# Substitutions in a minibinder against ribonuclease P protein

The target is the ribonuclease P protein component from Gordonia.

Target sequence: MNSAHRIHRGSDFKRTLSQGMRIRTPDLDVHRLEVVPAWPHRSRSDLALSGGPRLGMIVSKKVGNSVVRHRVARRIRAAFRDTVLPQCDSETYLVVRARPSAANRTSVELAEQLSRAVRR

Starting binder sequence: MTISEFADNWDAPEGEDLRIAVVAGLAYLYGYNDDGYITPDDYSLEQLYAAYEAILRYERENQ

Folding the sequences together gives this model.
């Protein structure tokens, strides 16, 4: 998987969940955090780093078996690529939790929900 | 709510603070699966406790 768009540190994952703006959609819980380049990269050269926004995904077994969960995750990732990457800069972190009902949604339906969450 | 009760019901509304800490700890200790997501109910009770303790320790060290 392309690591440039994945939240790699558990601490960033936690910050997004606890401090991010929570947007509830019909099939997703979305946590959005704007990451300000302050602590680890105080120089201006760190502000030039590219990579785009970052995604973390939570898909519990209540969504379905492993085939269903993999499919839901792929659809959320496609939605992120199609709607979030064009709209958000490299300073945006998203953690997306799939509700059980997400198993019944197409990539287009999830993308519309995710698009609304990031415009909020 | 306890971690044992949480393991029985990931979506419990009253468990949000615990859910946040445990999931962050899982991401910290074990990372994502090959498809880039976390399934919290794949983990044993011992792993859930370890994840919770790990993230609490991280927060103390980074206050």
């Amino acid at each position: 998987m392309n690591s440039a768009h994945r939240i790699h540190r558990g601490s960033d994952f936690k910050r997004t969940l606890s401090q991010g703006m929570r947007i509830r959609t019909p099939d997703l819980d979305v946590h959005r955090l704007e990451v300000v380049p302050a602590w680890p990269h105080r120089s201006r050269s760190d502000l030039a780093l590219s990579g785009g926004p970052r995604l973390g995904m939570i898909v519990s077994k209540k969504v379905g078996n492993s085939v269903v969960r993999h499919r839901v995750a792929r659809r959320i990732r496609a939605a992120f690529r199609d709607t979030v990457l064009p709209q958000c800069d490299s300073e945006t972190y998203l953690v997306v939790r799939a509700r059980p009902s997400a198993a019944n949604r197409t990539s287009v339906e999830l993308a519309e929900q995710l698009s609304r969450a990031v415009r909020r | 709510m306890t971690i044992s009760e949480f393991a029985d019901n990931w979506d419990a509304p009253e468990g949000e603070d615990l859910r946040i800490a445990v999931v962050a700890g899982l991401a910290y200790l074990y990372g994502y699966n090959d498809d880039g997501y976390i399934t919290p109910d794949d983990y044993s009770l011992e792993q859930l406790y370890a994840a919770y303790e790990a993230i609490l320790r991280y927060e103390r060290e980074n206050q």

All structures and outcomes here are computed predictions, and no binding has been measured.

Mutant 1. The variant with tyrosine in place of Asn9 and alanine in place of Ile55 is predicted to be a weaker binder than the parent sequence, initially the starting design. Binder Asn9 has no steady target contact, while Ile55, in the third helix, rests against target Lys14. The mutant cannot be placed reliably, and neither substitution can be blamed alone.

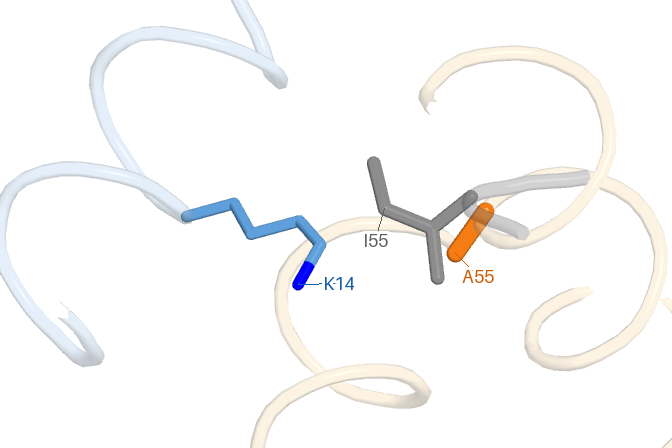
Alanine in place of Ile55 near target Lys14, with the old side chain gray, the new one orange and the target blue. These views use one predicted model apiece and draw its polar contacts as dashes; some don't hold up in repeat predictions, and the text doesn't count them.

Mutant 2. Given alanine in place of Gly15 and valine in place of Ala27, the mutant is expected to surpass the parent sequence in binding. Binder loop position 15 makes no steady contact either way. Position 27, in the second helix, keeps touching target Phe13, and valine may supply more nonpolar surface there, though the two effects are not separated. Both substitutions are carried forward.

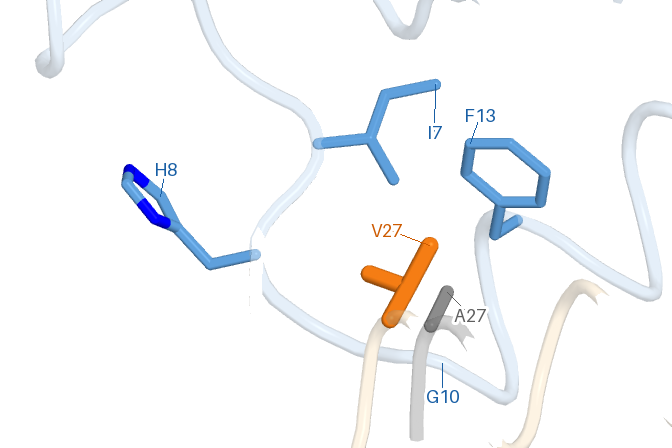
Valine in place of Ala27, with target Ile7, His8, Gly10 and Phe13.

Mutant 3. With glutamine in place of Thr39, predicted affinity stands above that of the parent sequence. The binder's loop threonine hydrogen-bonds to target Arg69 and the Val59 backbone, and lies against Ser60 and Arg69. Glutamine keeps only the Arg69 interactions, while binder Tyr37 shifts its hydrogen bonding from target His70 to Arg69. The longer amide may suit that arginine better. The substitution is kept.

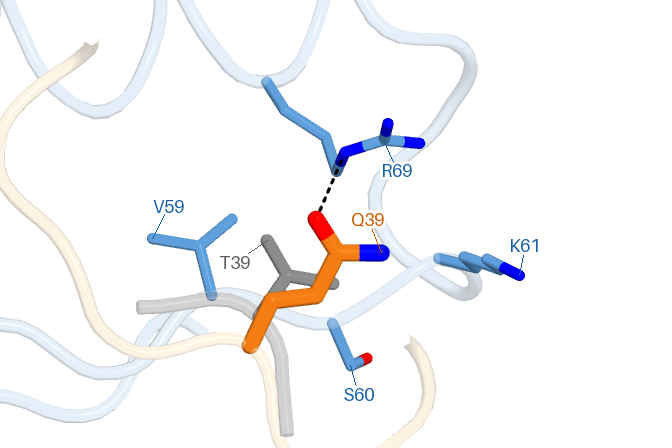
Glutamine in place of Thr39, with target Val59, Ser60, Lys61 and Arg69.

Mutant 4. One would expect the mutant with leucine in place of Val27 and tyrosine in place of Asp35 to bind more tightly than the parent sequence. Leucine meets target Gly10 and Phe13, as valine does in the parent. In the binder's loop, tyrosine gives up aspartate's hydrogen bond to target His70 but retains the packing there and a backbone hydrogen bond to target Arg77. Either larger side chain may cover its site more fully. Both join the parent sequence.

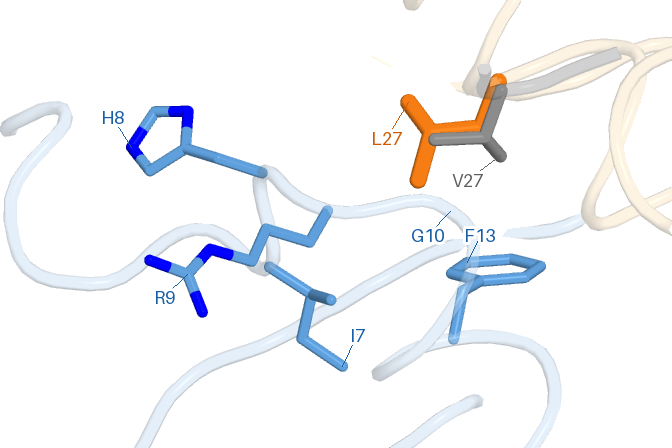
Leucine in place of Val27, with target Ile7 through Gly10 and Phe13.

Mutant 5. The variant with leucine in place of Ala24 and alanine in place of Tyr32 is modelled as a far weaker binder than the parent sequence. In the parent, Ala24 sits against target Lys14, and Tyr32 contacts target Arg6, Ile7 and Gly56, hydrogen-bonding to the Ile7 backbone. The mutant docks differently, with its leucine on target Leu33 and Tyr93 and its alanine grazing target Arg54. Crowding by leucine or loss of the ring could be responsible.

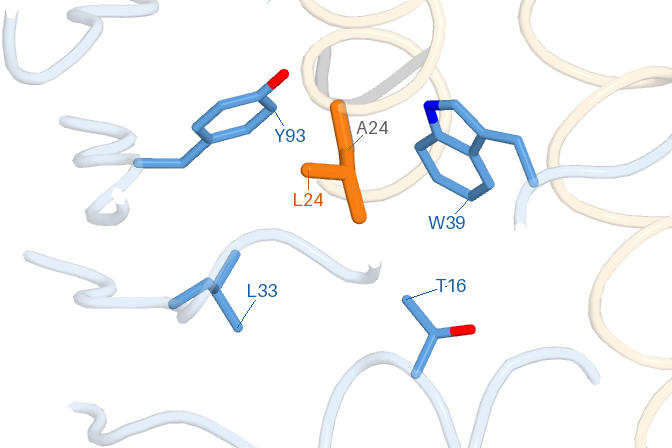
Leucine in place of Ala24, with the parent laid onto the mutant's pose beside target Thr16, Leu33, Trp39 and Tyr93.

Mutant 6. Leucine in place of Ile20: predicted binding deteriorates sharply versus the parent sequence. From the binder's second helix, isoleucine reaches Lys14, Leu17 and Ser18 on a target helix, whereas leucine misses Lys14. The two are equal in size, so the position of the branch probably matters.

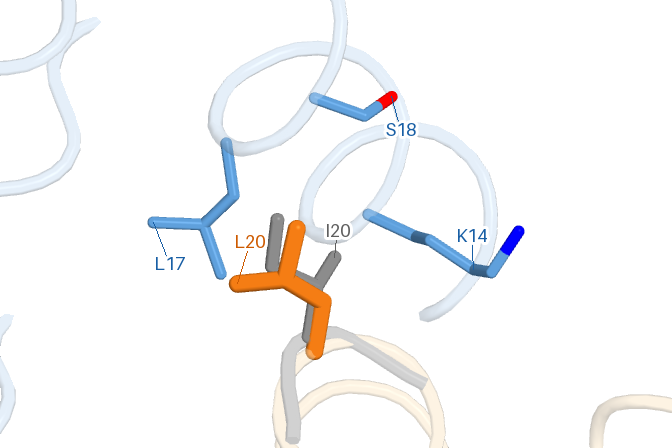
Leucine in place of Ile20, with target Lys14, Leu17 and Ser18.

Mutant 7. Given serine in place of Asp42, the mutant is expected to roughly equal the parent sequence in binding. This binder loop aspartate only brushes target Lys61, and serine makes no lasting contact, so the charge appears to contribute little. The parent keeps aspartate.

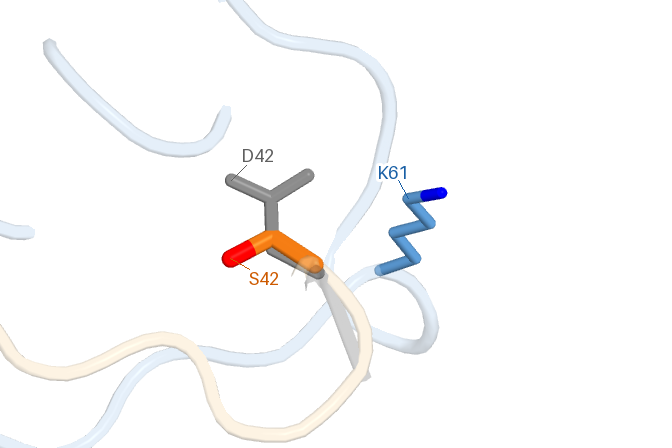
Serine in place of Asp42, with target Lys61.

Mutant 8. With alanine in place of Tyr28 and tryptophan in place of Ile38, computed affinity stands far below that of the parent sequence. Binder Tyr28 just reaches target Gly10, while Ile38 forms backbone-to-backbone hydrogen bonds with target Met57 and Val59. The mutant has no dependable docked structure. A bulky indole might disrupt that pairing, but removing the helical tyrosine could also matter.

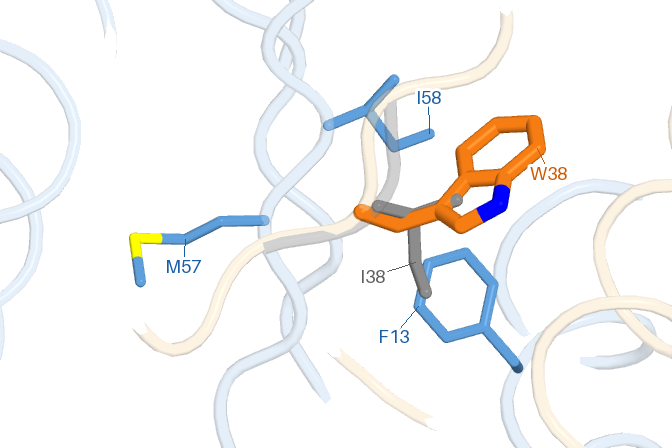
Tryptophan in place of Ile38, with target Phe13, Met57 and Ile58.

Mutant 9. Alanine in place of Val23 and serine in place of Asp41: modelled binding deteriorates versus the parent sequence. Valine, in the binder's second helix, nestles against target Phe13 and Ile58, which alanine scarcely reaches. In the loop, serine still touches target Lys61 but loses aspartate's hydrogen bond to that residue's backbone and its contact with target Ser60. Either loss could explain the decline.

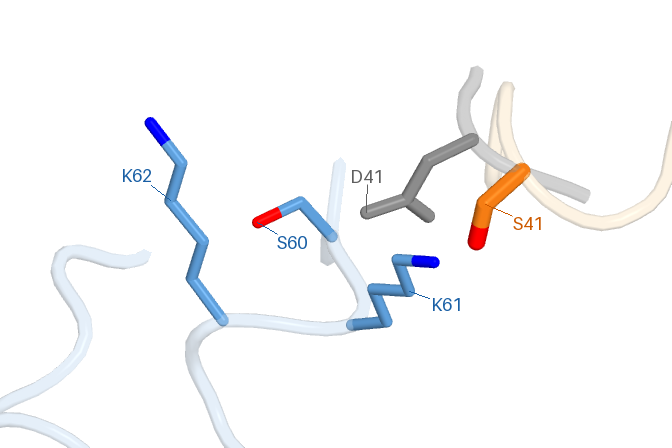
Serine in place of Asp41, with target Ser60, Lys61 and Lys62.

Mutant 10. One would expect the mutant with alanine in place of Leu27 to bind much more weakly than the parent sequence. Leucine spans target Gly10 and Phe13, while alanine touches only Phe13, and new contacts elsewhere do not compensate. Glycine has no side chain, so it plausibly leaves a hollow that a larger nonpolar residue can fill.

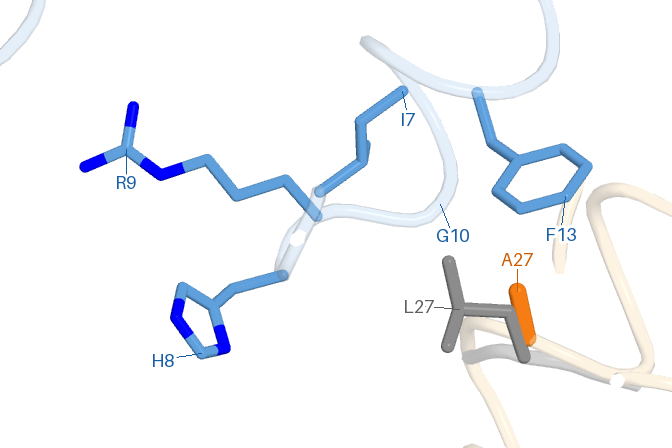
Alanine in place of Leu27, with target Ile7 through Gly10 and Phe13.

Mutant 11. The variant with asparagine in place of Ile55 is predicted to be a weaker binder than the parent sequence. Isoleucine lies against target Gly10 in this parent, whereas asparagine makes only glancing contact with target Lys14. A polar amide is probably a poor replacement for nonpolar packing from the third helix.

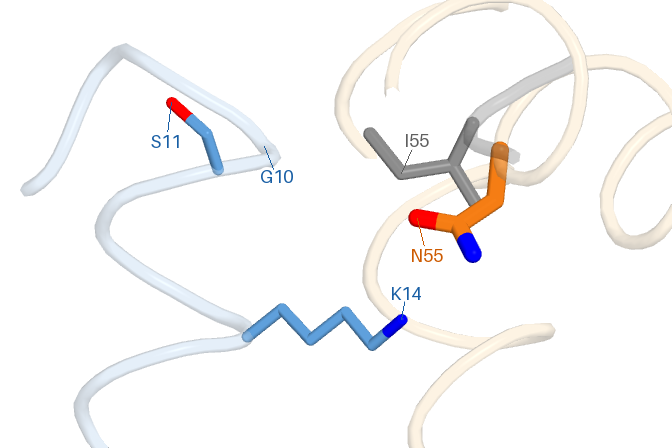
Asparagine in place of Ile55, with target Gly10, Ser11 and Lys14.

Mutant 12. Given leucine in place of Ile38, the mutant is expected to bind about as well as the parent sequence. Leucine preserves the backbone hydrogen bonds to target Met57 and Val59 and adds contact with Phe13, without evident benefit. The position seems to work mainly through its backbone, provided the side chain fits. Isoleucine stays.

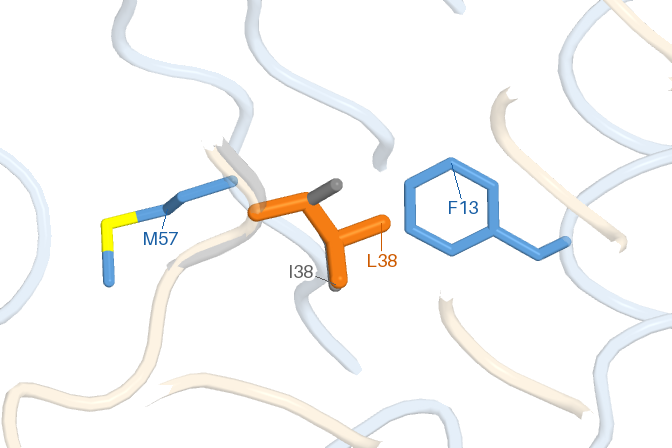
Leucine in place of Ile38, with target Phe13 and Met57.

Mutant 13. With aspartate in place of Tyr35 and serine in place of Gln39, predicted affinity stands below that of the parent sequence. Aspartate restores a hydrogen bond to target His70, but binder Tyr37 loses its hold on that histidine. Serine bonds to the target's Val59 backbone instead of engaging Arg69. The shorter side chains may cover this target helix less well, though their separate effects are unknown.

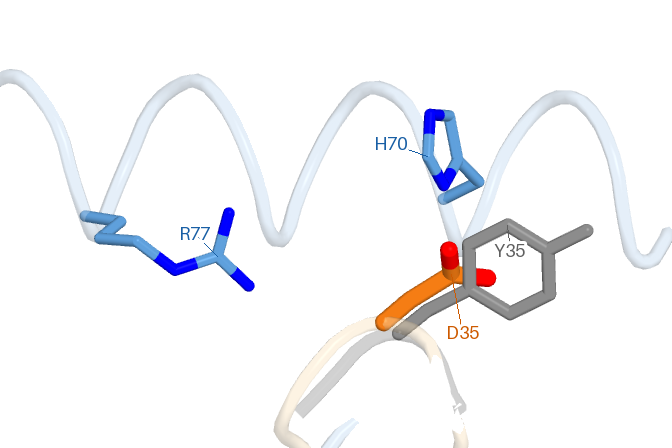
Aspartate in place of Tyr35, with target His70 and Arg77.

Mutant 14. Glutamine in place of Ala24 and tryptophan in place of Tyr37: computed binding falls steeply versus the parent sequence. Binder Ala24 abuts target Lys14, and Tyr37 lies among target Met57, Val59, Arg69, His70 and Ala73, hydrogen-bonding to the arginine and histidine. No reliable complex emerges for the mutant. Either larger side chain might overfill its site.

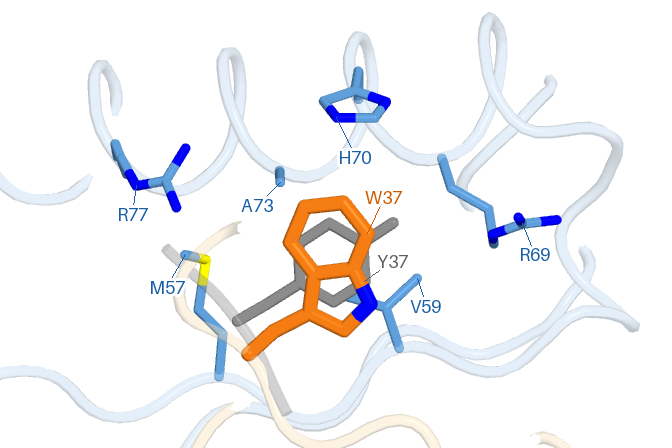
Tryptophan in place of Tyr37, with target Met57, Val59, Arg69, His70, Ala73 and Arg77.

Mutant 15. One would expect the mutant with arginine in place of Ala24 and methionine in place of Tyr37 to bind far more weakly than the parent sequence. Its placement is too uncertain to assign contacts. Arginine would bring bulk and like charge beside target Lys14, while methionine lacks tyrosine's ring and hydroxyl for engaging target Arg69 and His70. Either could account for the loss.

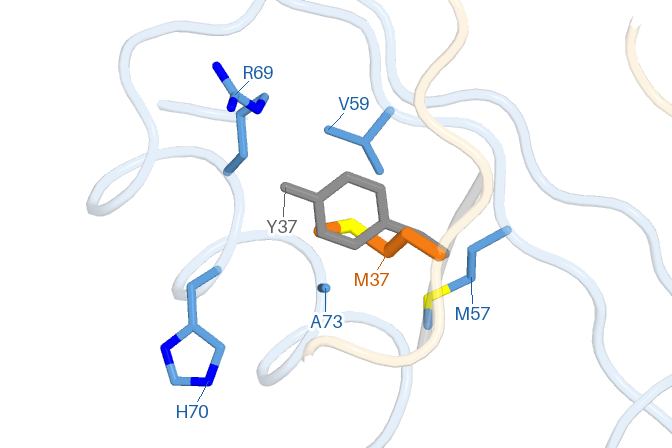
Methionine in place of Tyr37, with target Met57, Val59, Arg69, His70 and Ala73.

Mutant 16. The variant with arginine in place of Tyr32 is predicted to be a much weaker binder than the parent sequence. The loop tyrosine fits against target Arg6, Ile7 and Gly56 and bonds to the Ile7 backbone. With arginine, the binder finds no convincing position, perhaps because it loses aromatic packing and brings positive charge near target Arg6.

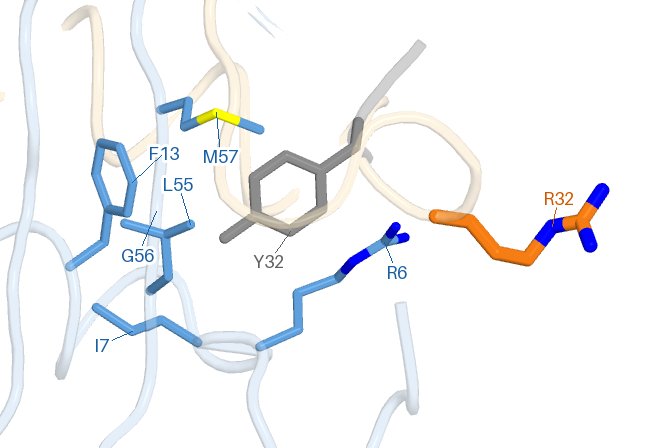
Arginine in place of Tyr32, laid onto the parent's pose, with target Arg6, Ile7, Phe13 and Leu55 through Met57.

The best design overall is mutant 4, predicted to bind far better than the starting sequence. It carries alanine in place of Gly15, leucine in place of Ala27, tyrosine in place of Asp35 and glutamine in place of Thr39.

Final binder sequence: MTISEFADNWDAPEAEDLRIAVVAGLLYLYGYNDYGYIQPDDYSLEQLYAAYEAILRYERENQ

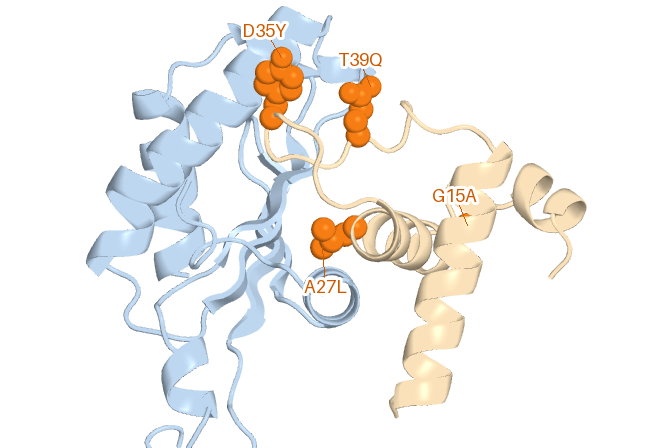
The whole final complex, with the target pale blue, the binder pale orange and side chains that differ from the start as orange spheres.

The predictions favor a closely fitted nonpolar face against the target helix running from Gly10 to Ser18. On the binder, that means isoleucine at 20, leucine at 27 and isoleucine at 55, each supported by a single substitution. Valine at 23 and a small alanine at 24 also appear preferable, on the evidence of paired substitutions. Binder Glu59 adds a salt bridge to target Lys14, although its contribution is untested.

In the binder's loop, the predictions favor tyrosine at 32 for packing and hydrogen bonding at target Ile7, isoleucine or leucine at 38 with its backbone paired to target Met57 and Val59, and glutamine at 39 facing target Arg69. Binder Tyr35, Tyr37 and Asp41 are worth retaining, though none is varied alone, while position 42 tolerates serine. The models argue against shrinking binder position 27, moving the branch at 20, or placing asparagine at 55 or arginine at 32. Less conclusively, they also disfavor added bulk at 24, tryptophan at 37 or 38, and methionine at 37.